Engineer: Which surface does this nanobody cover? The target is the bacillibactin transport regulator from Bacteroidaceae, possibly just one domain.

Target: MGEVNKVRKAKDSEKIKNLVDQWVRNKEYLMHDIGVEKLGKVLGINRTYISNYINDTYQTNFNTWIHKMRIAEAQRLIMENPQTALGQIASMTGYTDQAHFCKQFRVVTGTSPTKWRKENADN

Starting binder: EVQLVESGGGLVQAGGSLRLFCAASGFTISNYALAWLRQAPGKRREWVAMIFDTGFATYADSVKDRFTISRDNAKNTVSLQMNSLKPEDTAIYFCAAFALGGRYRGGKSSHWGQGTQVTVSS

Folding the sequences together gives this model.
């Protein structure tokens, strides 16, 4: 069980890493219909392995990890497109309604998208 | 005080490399997403690269595969390795830190450096 299983677990972990990293590089976290179970089906990986990888690698749970990535993209889009309506930014970053976007933006950044834009994009 | 101070800018020939550094003081970067932005004369500030507290990084298409952003939480620094530099990369480069999580301290959601000049000659 020792040496052979350790080698197999290391290779399985590297496979999971490569698939998840590629999924992130493709910005698929910006799609509207995202969940750990759907990601598992897309990548061909049991959802528990994905959850464990995210917890081990990023010290967070799947949903928090997704919202951090989405809101960081929103921050970038706000900076590069200061005239774009926040409803459009929400849609571009995977949120189906602006109220949910604003709530998650505040959870991630500590402030509203409107205030954040005034502090960072309007100058 | 809170400060971000960039260094490592300068003049380099096209095809060359530079490494930019940004040192944070007055706060720890561990709960921040860190970014590099740049502004060329007469142009709007553009996003170059960002690295999250989780360690994943994103890049503008124009610098992808040439630039690498890194963070060192122990040294409280973020850096940008710039390879295969082009005259189009000439700009003032700014380091920025964006607060993450619900723990917003110091009254501001972000901190910005003063910038360092990068000039790429043809």
């Amino acid at each position: 069980m020792g040496e052979v299983n350790k080698v197999r677990k290391a290779k399985d972990s590297e496979k999971i890493k490569n698939l998840v990293d590629q999924w992130v590089r493709n910005k698929e976290y910006l799609m509207h219909d995202i969940g750990v179970e759907k990601l598992g089906k897309v990548l061909g990986i049991n959802r528990t392995y994905i959850s464990n990888y995210i917890n081990d690698t990023y010290q967070t749970n799947f949903n928090t990890w997704i919202h951090k990535m989405r809101i960081a993209e929103a921050q970038r889009l706000i900076m590069e497109n200061p005239q774009t309506a926040l409803g459009q930014i929400a849609s571009m970053t995977g949120y189906t309604d602006q109220a949910h976007f604003c709530k998650q933006f505040r959870v991630v950044t500590g402030t509203s998208p409107t205030k954040w834009r005034k502090e960072n994009a309007d100058n | 005080e809170v400060q971000l101070v960039e260094s490592g800018g300068g003049l380099v020939q096209a095809g060359g490399s530079l490494r930019l550094f940004c040192a944070a003081s007055g706060f720890t970067i561990s709960n921040y997403a860190l970014a590099w932005l740049r502004q060329a004369p007469g142009k709007r500030r553009e996003w170059v690269a960002m690295i999250f507290d989780t360690g994943f990084a994103t890049y503008a298409d124009s610098v992808k595969d040439r630039f690498t952003i890194s963070r060192d939480n122990a040294k409280n620094t973020v850096s940008l390795q710039m390879n295969s530099l082009k005259p189009e990369d000439t700009a003032i480069y700014f380091c920025a830190a964006f607060a993450l999580g619900g723990r917003y301290r110091g009254g501001k959601s972000s901190h910005w450096g003063q910038g360092t000049q990068v000039t790429v000659s043809s």

Analyst: A mostly helical face that mixes hydrophobic and charged side chains. All structures and outcomes here are computed predictions, and real binding may differ. Numbering is sequential along each chain, not an antibody scheme. Each step is compared with the template, the best design so far.

Engineer: What about F to H at position 98 and A to T at 99, in CDR3?

Analyst: Expect a much weaker binder. In the template, F98 rests against target W116, and A99 grazes target V108 and T109. The variant cannot be placed reliably, so its contacts offer no explanation.

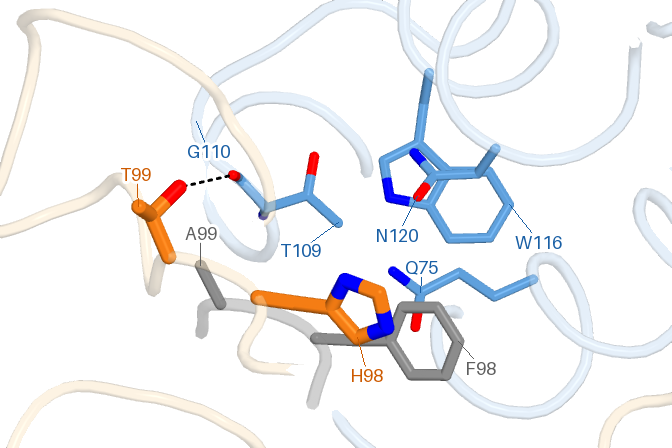
The swaps to H98 and T99, with old side chains gray, new ones orange, and target residues including T109 and W116 blue. Only one of the repeated predictions is pictured each time, with dashes for its possible hydrogen bonds; the discussion ignores those that don't recur across predictions.

Engineer: And G to N at position 102, also in CDR3?

Analyst: This is expected to be a stronger binder and becomes the template. Glycine's backbone hydrogen bond to target V107 gives way to light contact with target G110. Binder S109 gains a backbone bond to target E119, while binder W112 loses its bond to target N120. That exchange doesn't clearly explain the gain.

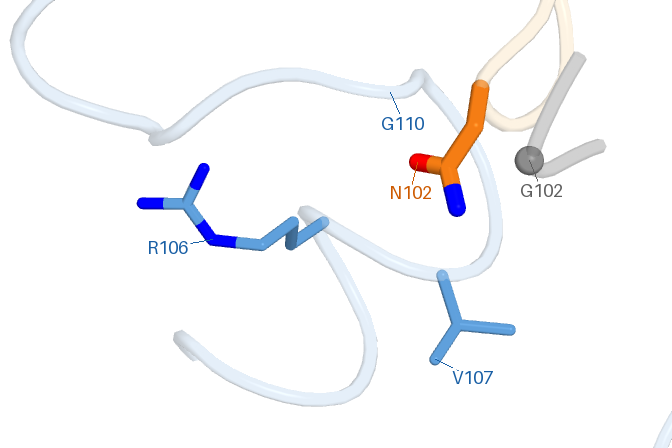
The swap to N102, with target R106, V107 and G110.

Engineer: In CDR2, G to L at position 55 with F to S at 56?

Analyst: The prediction is a weaker binder. F56 lies against target V24, Y58 and M69, whereas serine keeps only Y58. L55 adds just a glancing contact with that tyrosine. Uncovering the hydrophobic patch is a plausible cost.

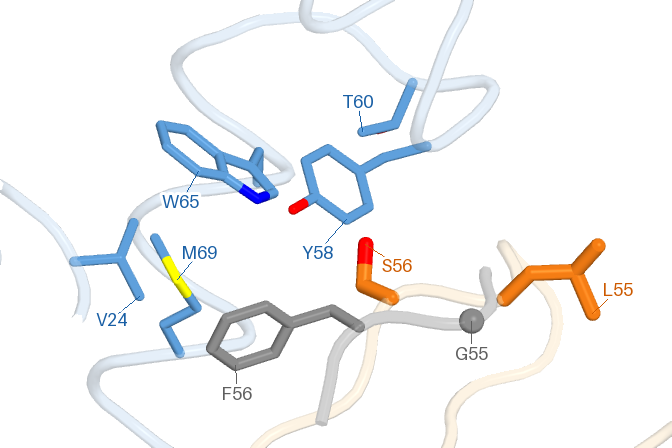
The swaps to L55 and S56, with target V24, Y58 and M69.

Engineer: How does F to W at position 98 fare?

Analyst: It is expected to be a weaker binder. Tryptophan keeps the packing against target W116, and both it and binder W112 gain hydrogen bonds to target N120. However, binder W47 and S109 lose bonds, perhaps because the larger ring unsettles the fit.

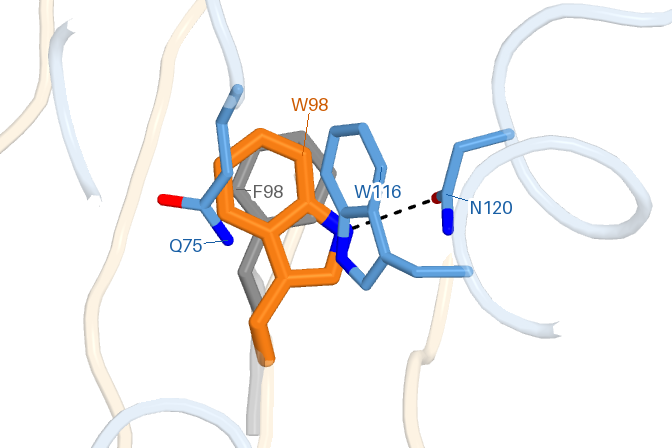
The swap to W98, with target Q75, W116 and N120.

Engineer: F to V at position 98, plus G to A at 101 in the same loop?

Analyst: A much weaker binder is expected, with no reliable placement. Valine removes the ring facing target W116, and alanine may restrict a backbone that bonds to target V108 and G110. Their effects can't be separated.

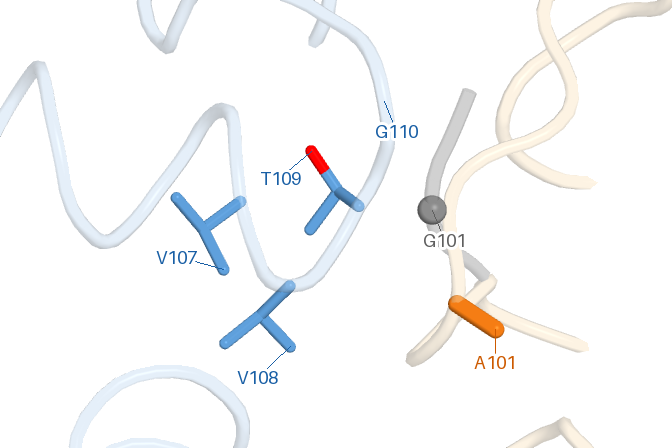
The swap to A101, with target V107 through G110.

Engineer: Staying in CDR3, A to Y at position 99 and S to V at 109?

Analyst: That pair is predicted to make a weaker binder. Y99 reaches the target no better than alanine. V109 leans on target G110 and T111 but gives up serine's hydrogen bonds to target E119 and N120. Binder G101 also loses its bond to target V108.

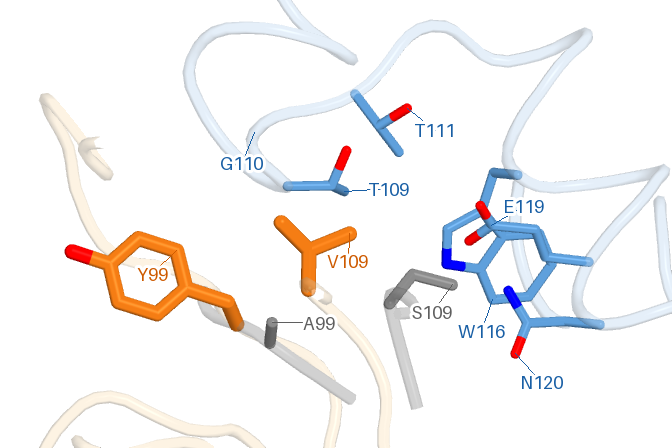
The swaps to Y99 and V109, with target T109, T111, E119 and N120.

Engineer: What does S to Y at position 109 do alone?

Analyst: It is expected to give a much weaker binder. Tyrosine lies along target G110, T111, K115 and E119, keeping the backbone bond to E119. Serine's side-chain bonds to target E119 and N120 disappear, and on this template the added packing apparently doesn't compensate.

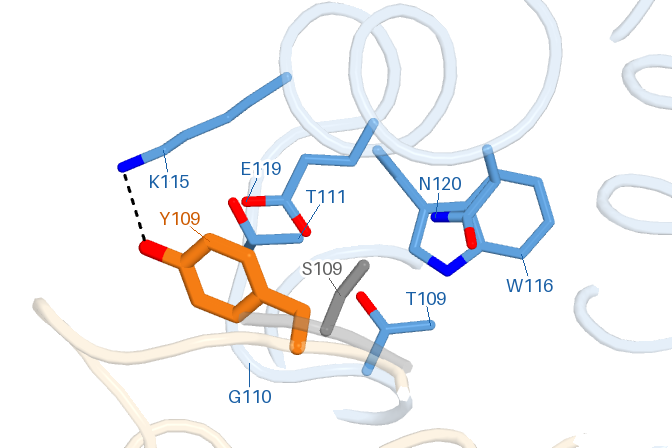
The swap to Y109, with target T111, K115, E119 and N120.

Engineer: F to K at position 98 with G to N at 101?

Analyst: Expect a weaker binder, sitting in a shifted position. K98 leaves target W116 for M79, and N101 lacks glycine's backbone bonds. New contacts form around target R25 and K27, but the salt bridge from binder D53 to target K68 breaks.

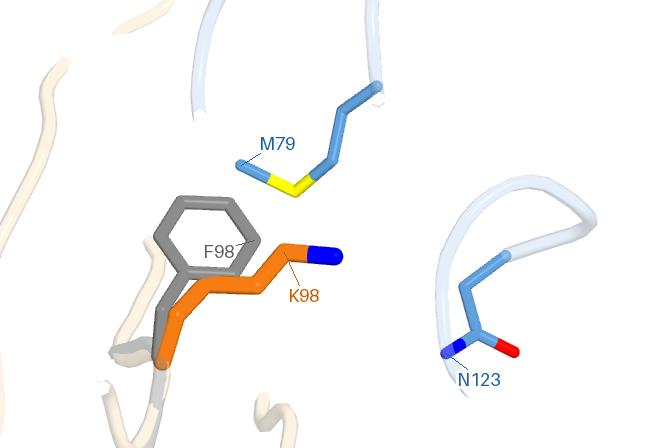
The swap to K98, with target M79 and N123 and the old binder overlaid on the new pose.

Engineer: Suppose we take G to F at position 55 and G to S at 101?

Analyst: Predicted binding is about the same, so the template stays. Neither residue at 55 holds a lasting contact. S101 keeps the backbone bond to target V108 and, though losing the one to G110, bonds to the target's V107 backbone. A small polar side chain seems to fit.

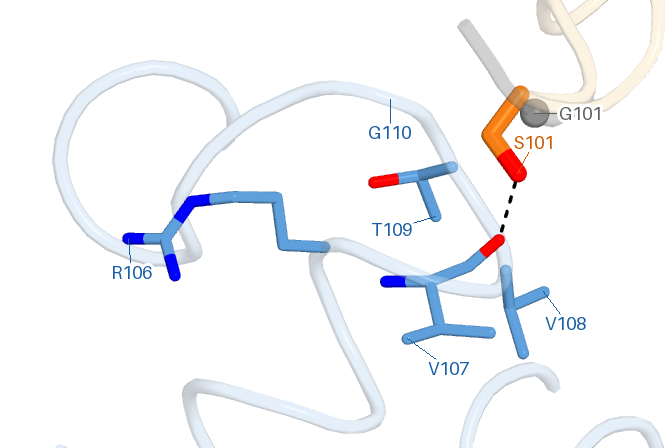
The swap to S101, with target V107, V108 and G110.

Engineer: F to I at position 52 in CDR2, with N back to G at 102?

Analyst: The result is expected to be a stronger binder, and both swaps enter the template. I52 keeps target K68 but releases A72, while G102 only brushes the target. Binder W47, M50 and F56 gain packing against target E80, Q75 and Y29 respectively, though some other contacts go. The smaller residues may let their neighbours settle closer.

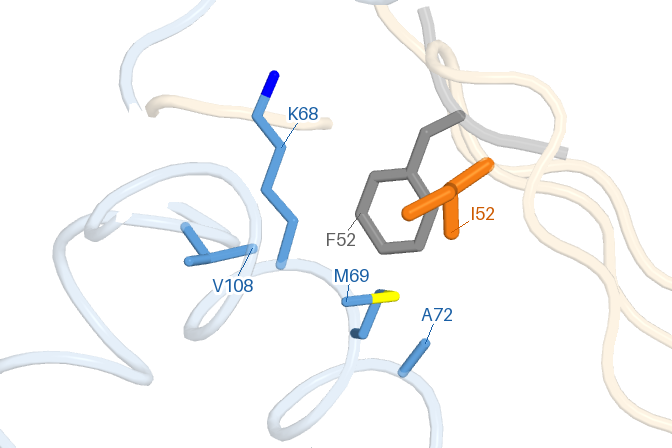
The swap to I52, with target K68, M69 and A72.

Engineer: On this template, what about F to W at position 98?

Analyst: Expected binding is essentially unchanged, and F98 stays. Both rings lie against target W116 and N120. Tryptophan adds a hydrogen bond to the latter, and binder T58 bonds to target E73 and R76, without evident benefit.

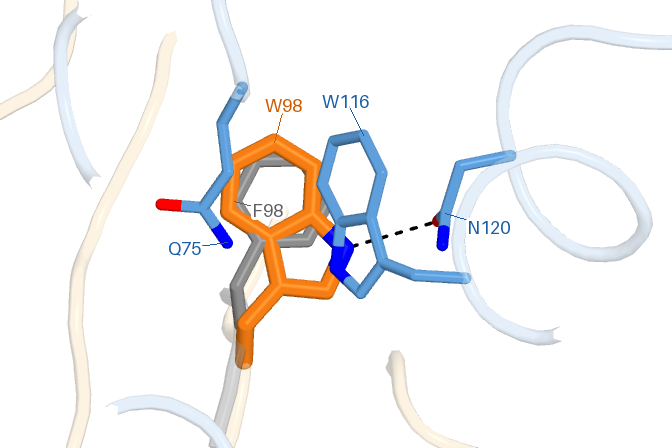
The swap to W98, with target Q75, W116 and N120.

Engineer: Y to D at position 59 in CDR2, and G to I at 101?

Analyst: Together they are expected to yield a weaker binder. Position 59 still skims target R76, and I101 retains the backbone bond to target V108, which binder G102 now also bonds. The contacts leave this decline unexplained.

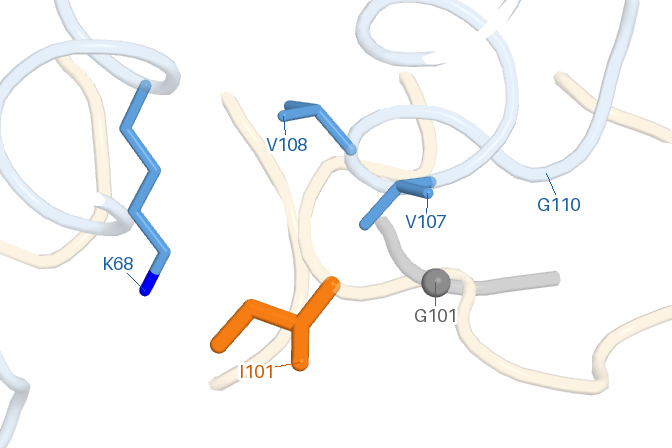
The swap to I101, with target K68, V107 and V108.

Engineer: T to D at position 58 in CDR2, with Y to L at 104 in CDR3?

Analyst: This step leaves predicted binding about level, and neither swap is kept. Where threonine makes little contact, D58 forms a salt bridge with target K27 but sits near the like-charged target E73. L104 loses tyrosine's hydrogen bonds to the target backbone at T109 and T111. Gains and losses may cancel.

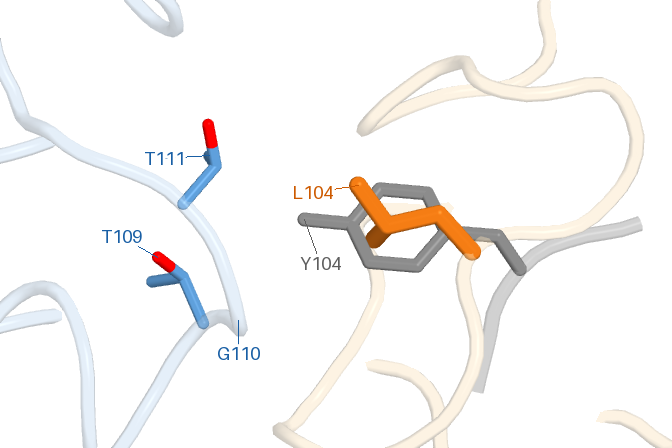
The swap to L104, with target T109, G110 and T111.

Engineer: And T to D at position 54 in CDR2, with Y to S at 104?

Analyst: A much weaker binder is predicted. Both positions disengage, 54 from target Y58 and 104 from the target's T109 to T111 stretch. Binder D53 also loses its salt bridge, possibly disturbed by the new negative charge beside it.

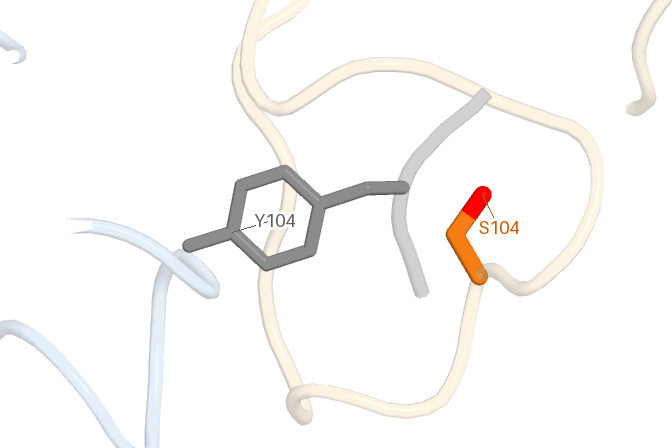
The swap to S104, with the old binder overlaid on the new pose and no target residue near enough to draw.

Engineer: D to N at position 53 in CDR2, and S to D at 110 in CDR3?

Analyst: That is expected to be a much weaker binder, and its placement is uncertain. N53 lacks the charge that pairs with target K68. D110 replaces a serine bonded to target N120 and might repel nearby target E119. Either could be responsible.

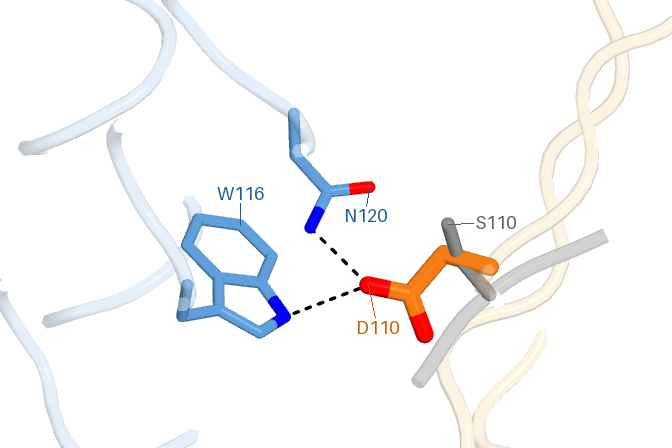
The swap to D110, with target W116 and N120.

Engineer: What follows from F to T at position 56 and F to L at 98?

Analyst: Expect a much weaker binder, with a shifted pose. T56 keeps target V24 and M69 and bonds to W65, but loses Y29 and A72. L98 retains target W116 while trading N120 for Q75. Both sites probably suit a broad ring better.

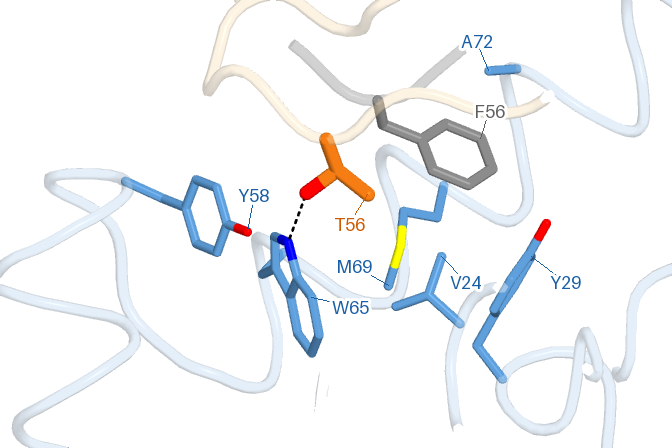
The swap to T56, with target V24, Y29, W65, M69 and A72.

Engineer: And F to L at position 98 by itself?

Analyst: That alone is predicted to make a much weaker binder. Leucine touches target M79 and W116 but loses N120, and binder M50 slips off target Q75. Being hydrophobic seems insufficient here without a flat aromatic face.

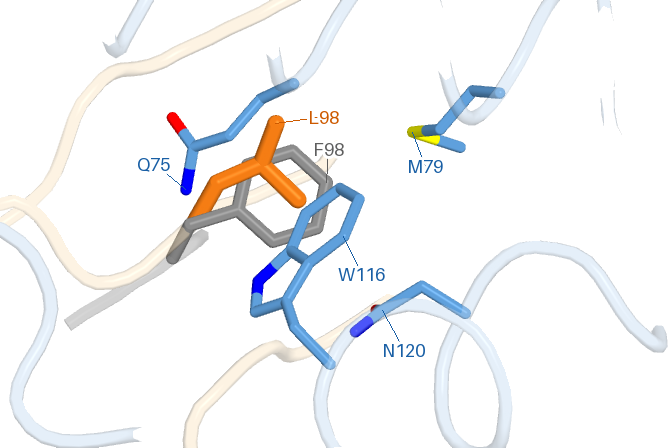
The swap to L98, with target Q75, M79, W116 and N120.

Engineer: T to L at position 58, together with S to Y at 109?

Analyst: This is expected to be a stronger binder, and it becomes the template. L58 settles against target A72 and E73, where threonine made little contact. Y109 rests on target T111 and bonds to E119 through backbone, replacing serine's hydrogen bond. Tyrosine alone hurt earlier, so leucine may supply the gain. But the template differs, with S109 already lacking its bond to target N120, so neither swap can be credited alone.

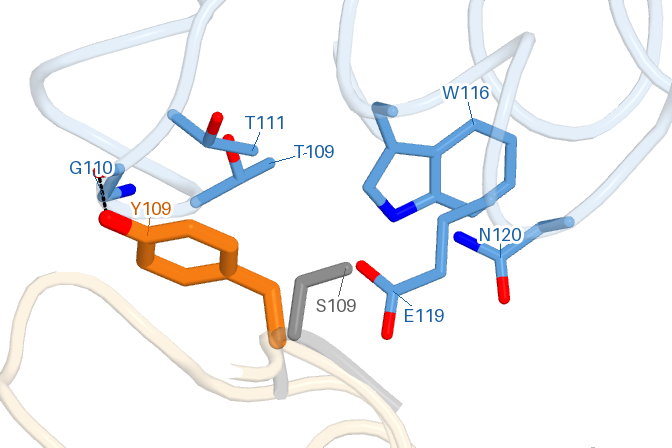
The swap to Y109, with target T111, E119 and N120.

Engineer: Which design comes out best overall?

Analyst: That one, carrying I52, L58 and Y109. It is expected to be a much stronger binder than the start, with a confidently predicted interface.

Final binder: EVQLVESGGGLVQAGGSLRLFCAASGFTISNYALAWLRQAPGKRREWVAMIIDTGFALYADSVKDRFTISRDNAKNTVSLQMNSLKPEDTAIYFCAAFALGGRYRGGKYSHWGQGTQVTVSS

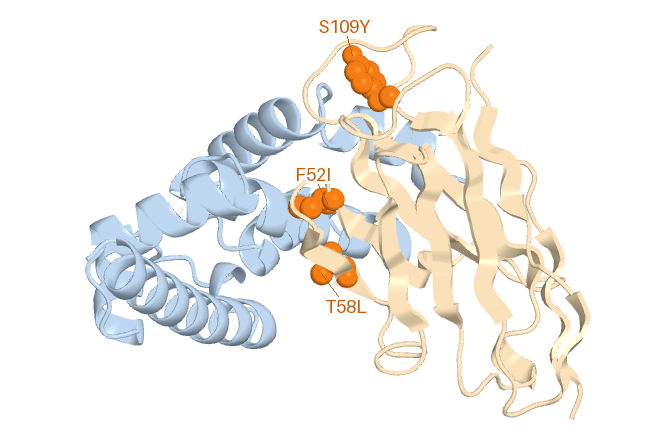
The whole final complex, with the target pale blue, the binder pale orange and side chains that differ from the start as orange spheres.

Engineer: So what does this target want from a binder?

Analyst: The predictions favor two aromatic anchors: binder F98 against target W116 and N120, and binder F56 over target V24, Y29, M69 and A72. Between them, framework residues L37 and W47 of the binder cover target M79. They also favor an acidic binder D53 facing target K68, with aliphatic I52 and L58 along that helix, although each of those arrives with a second swap.

In CDR3, they favor glycine or serine at 101 for backbone pairing with target V108, and serine at 110 for hydrogen bonds to target E119 and N120. Tyrosine at binder 109 depends on context.

They argue against shrinking either anchor, and tryptophan at 98 is at best neutral. New acids at binder 54, 59 or 110 also look unfavorable, though that evidence comes only from paired swaps.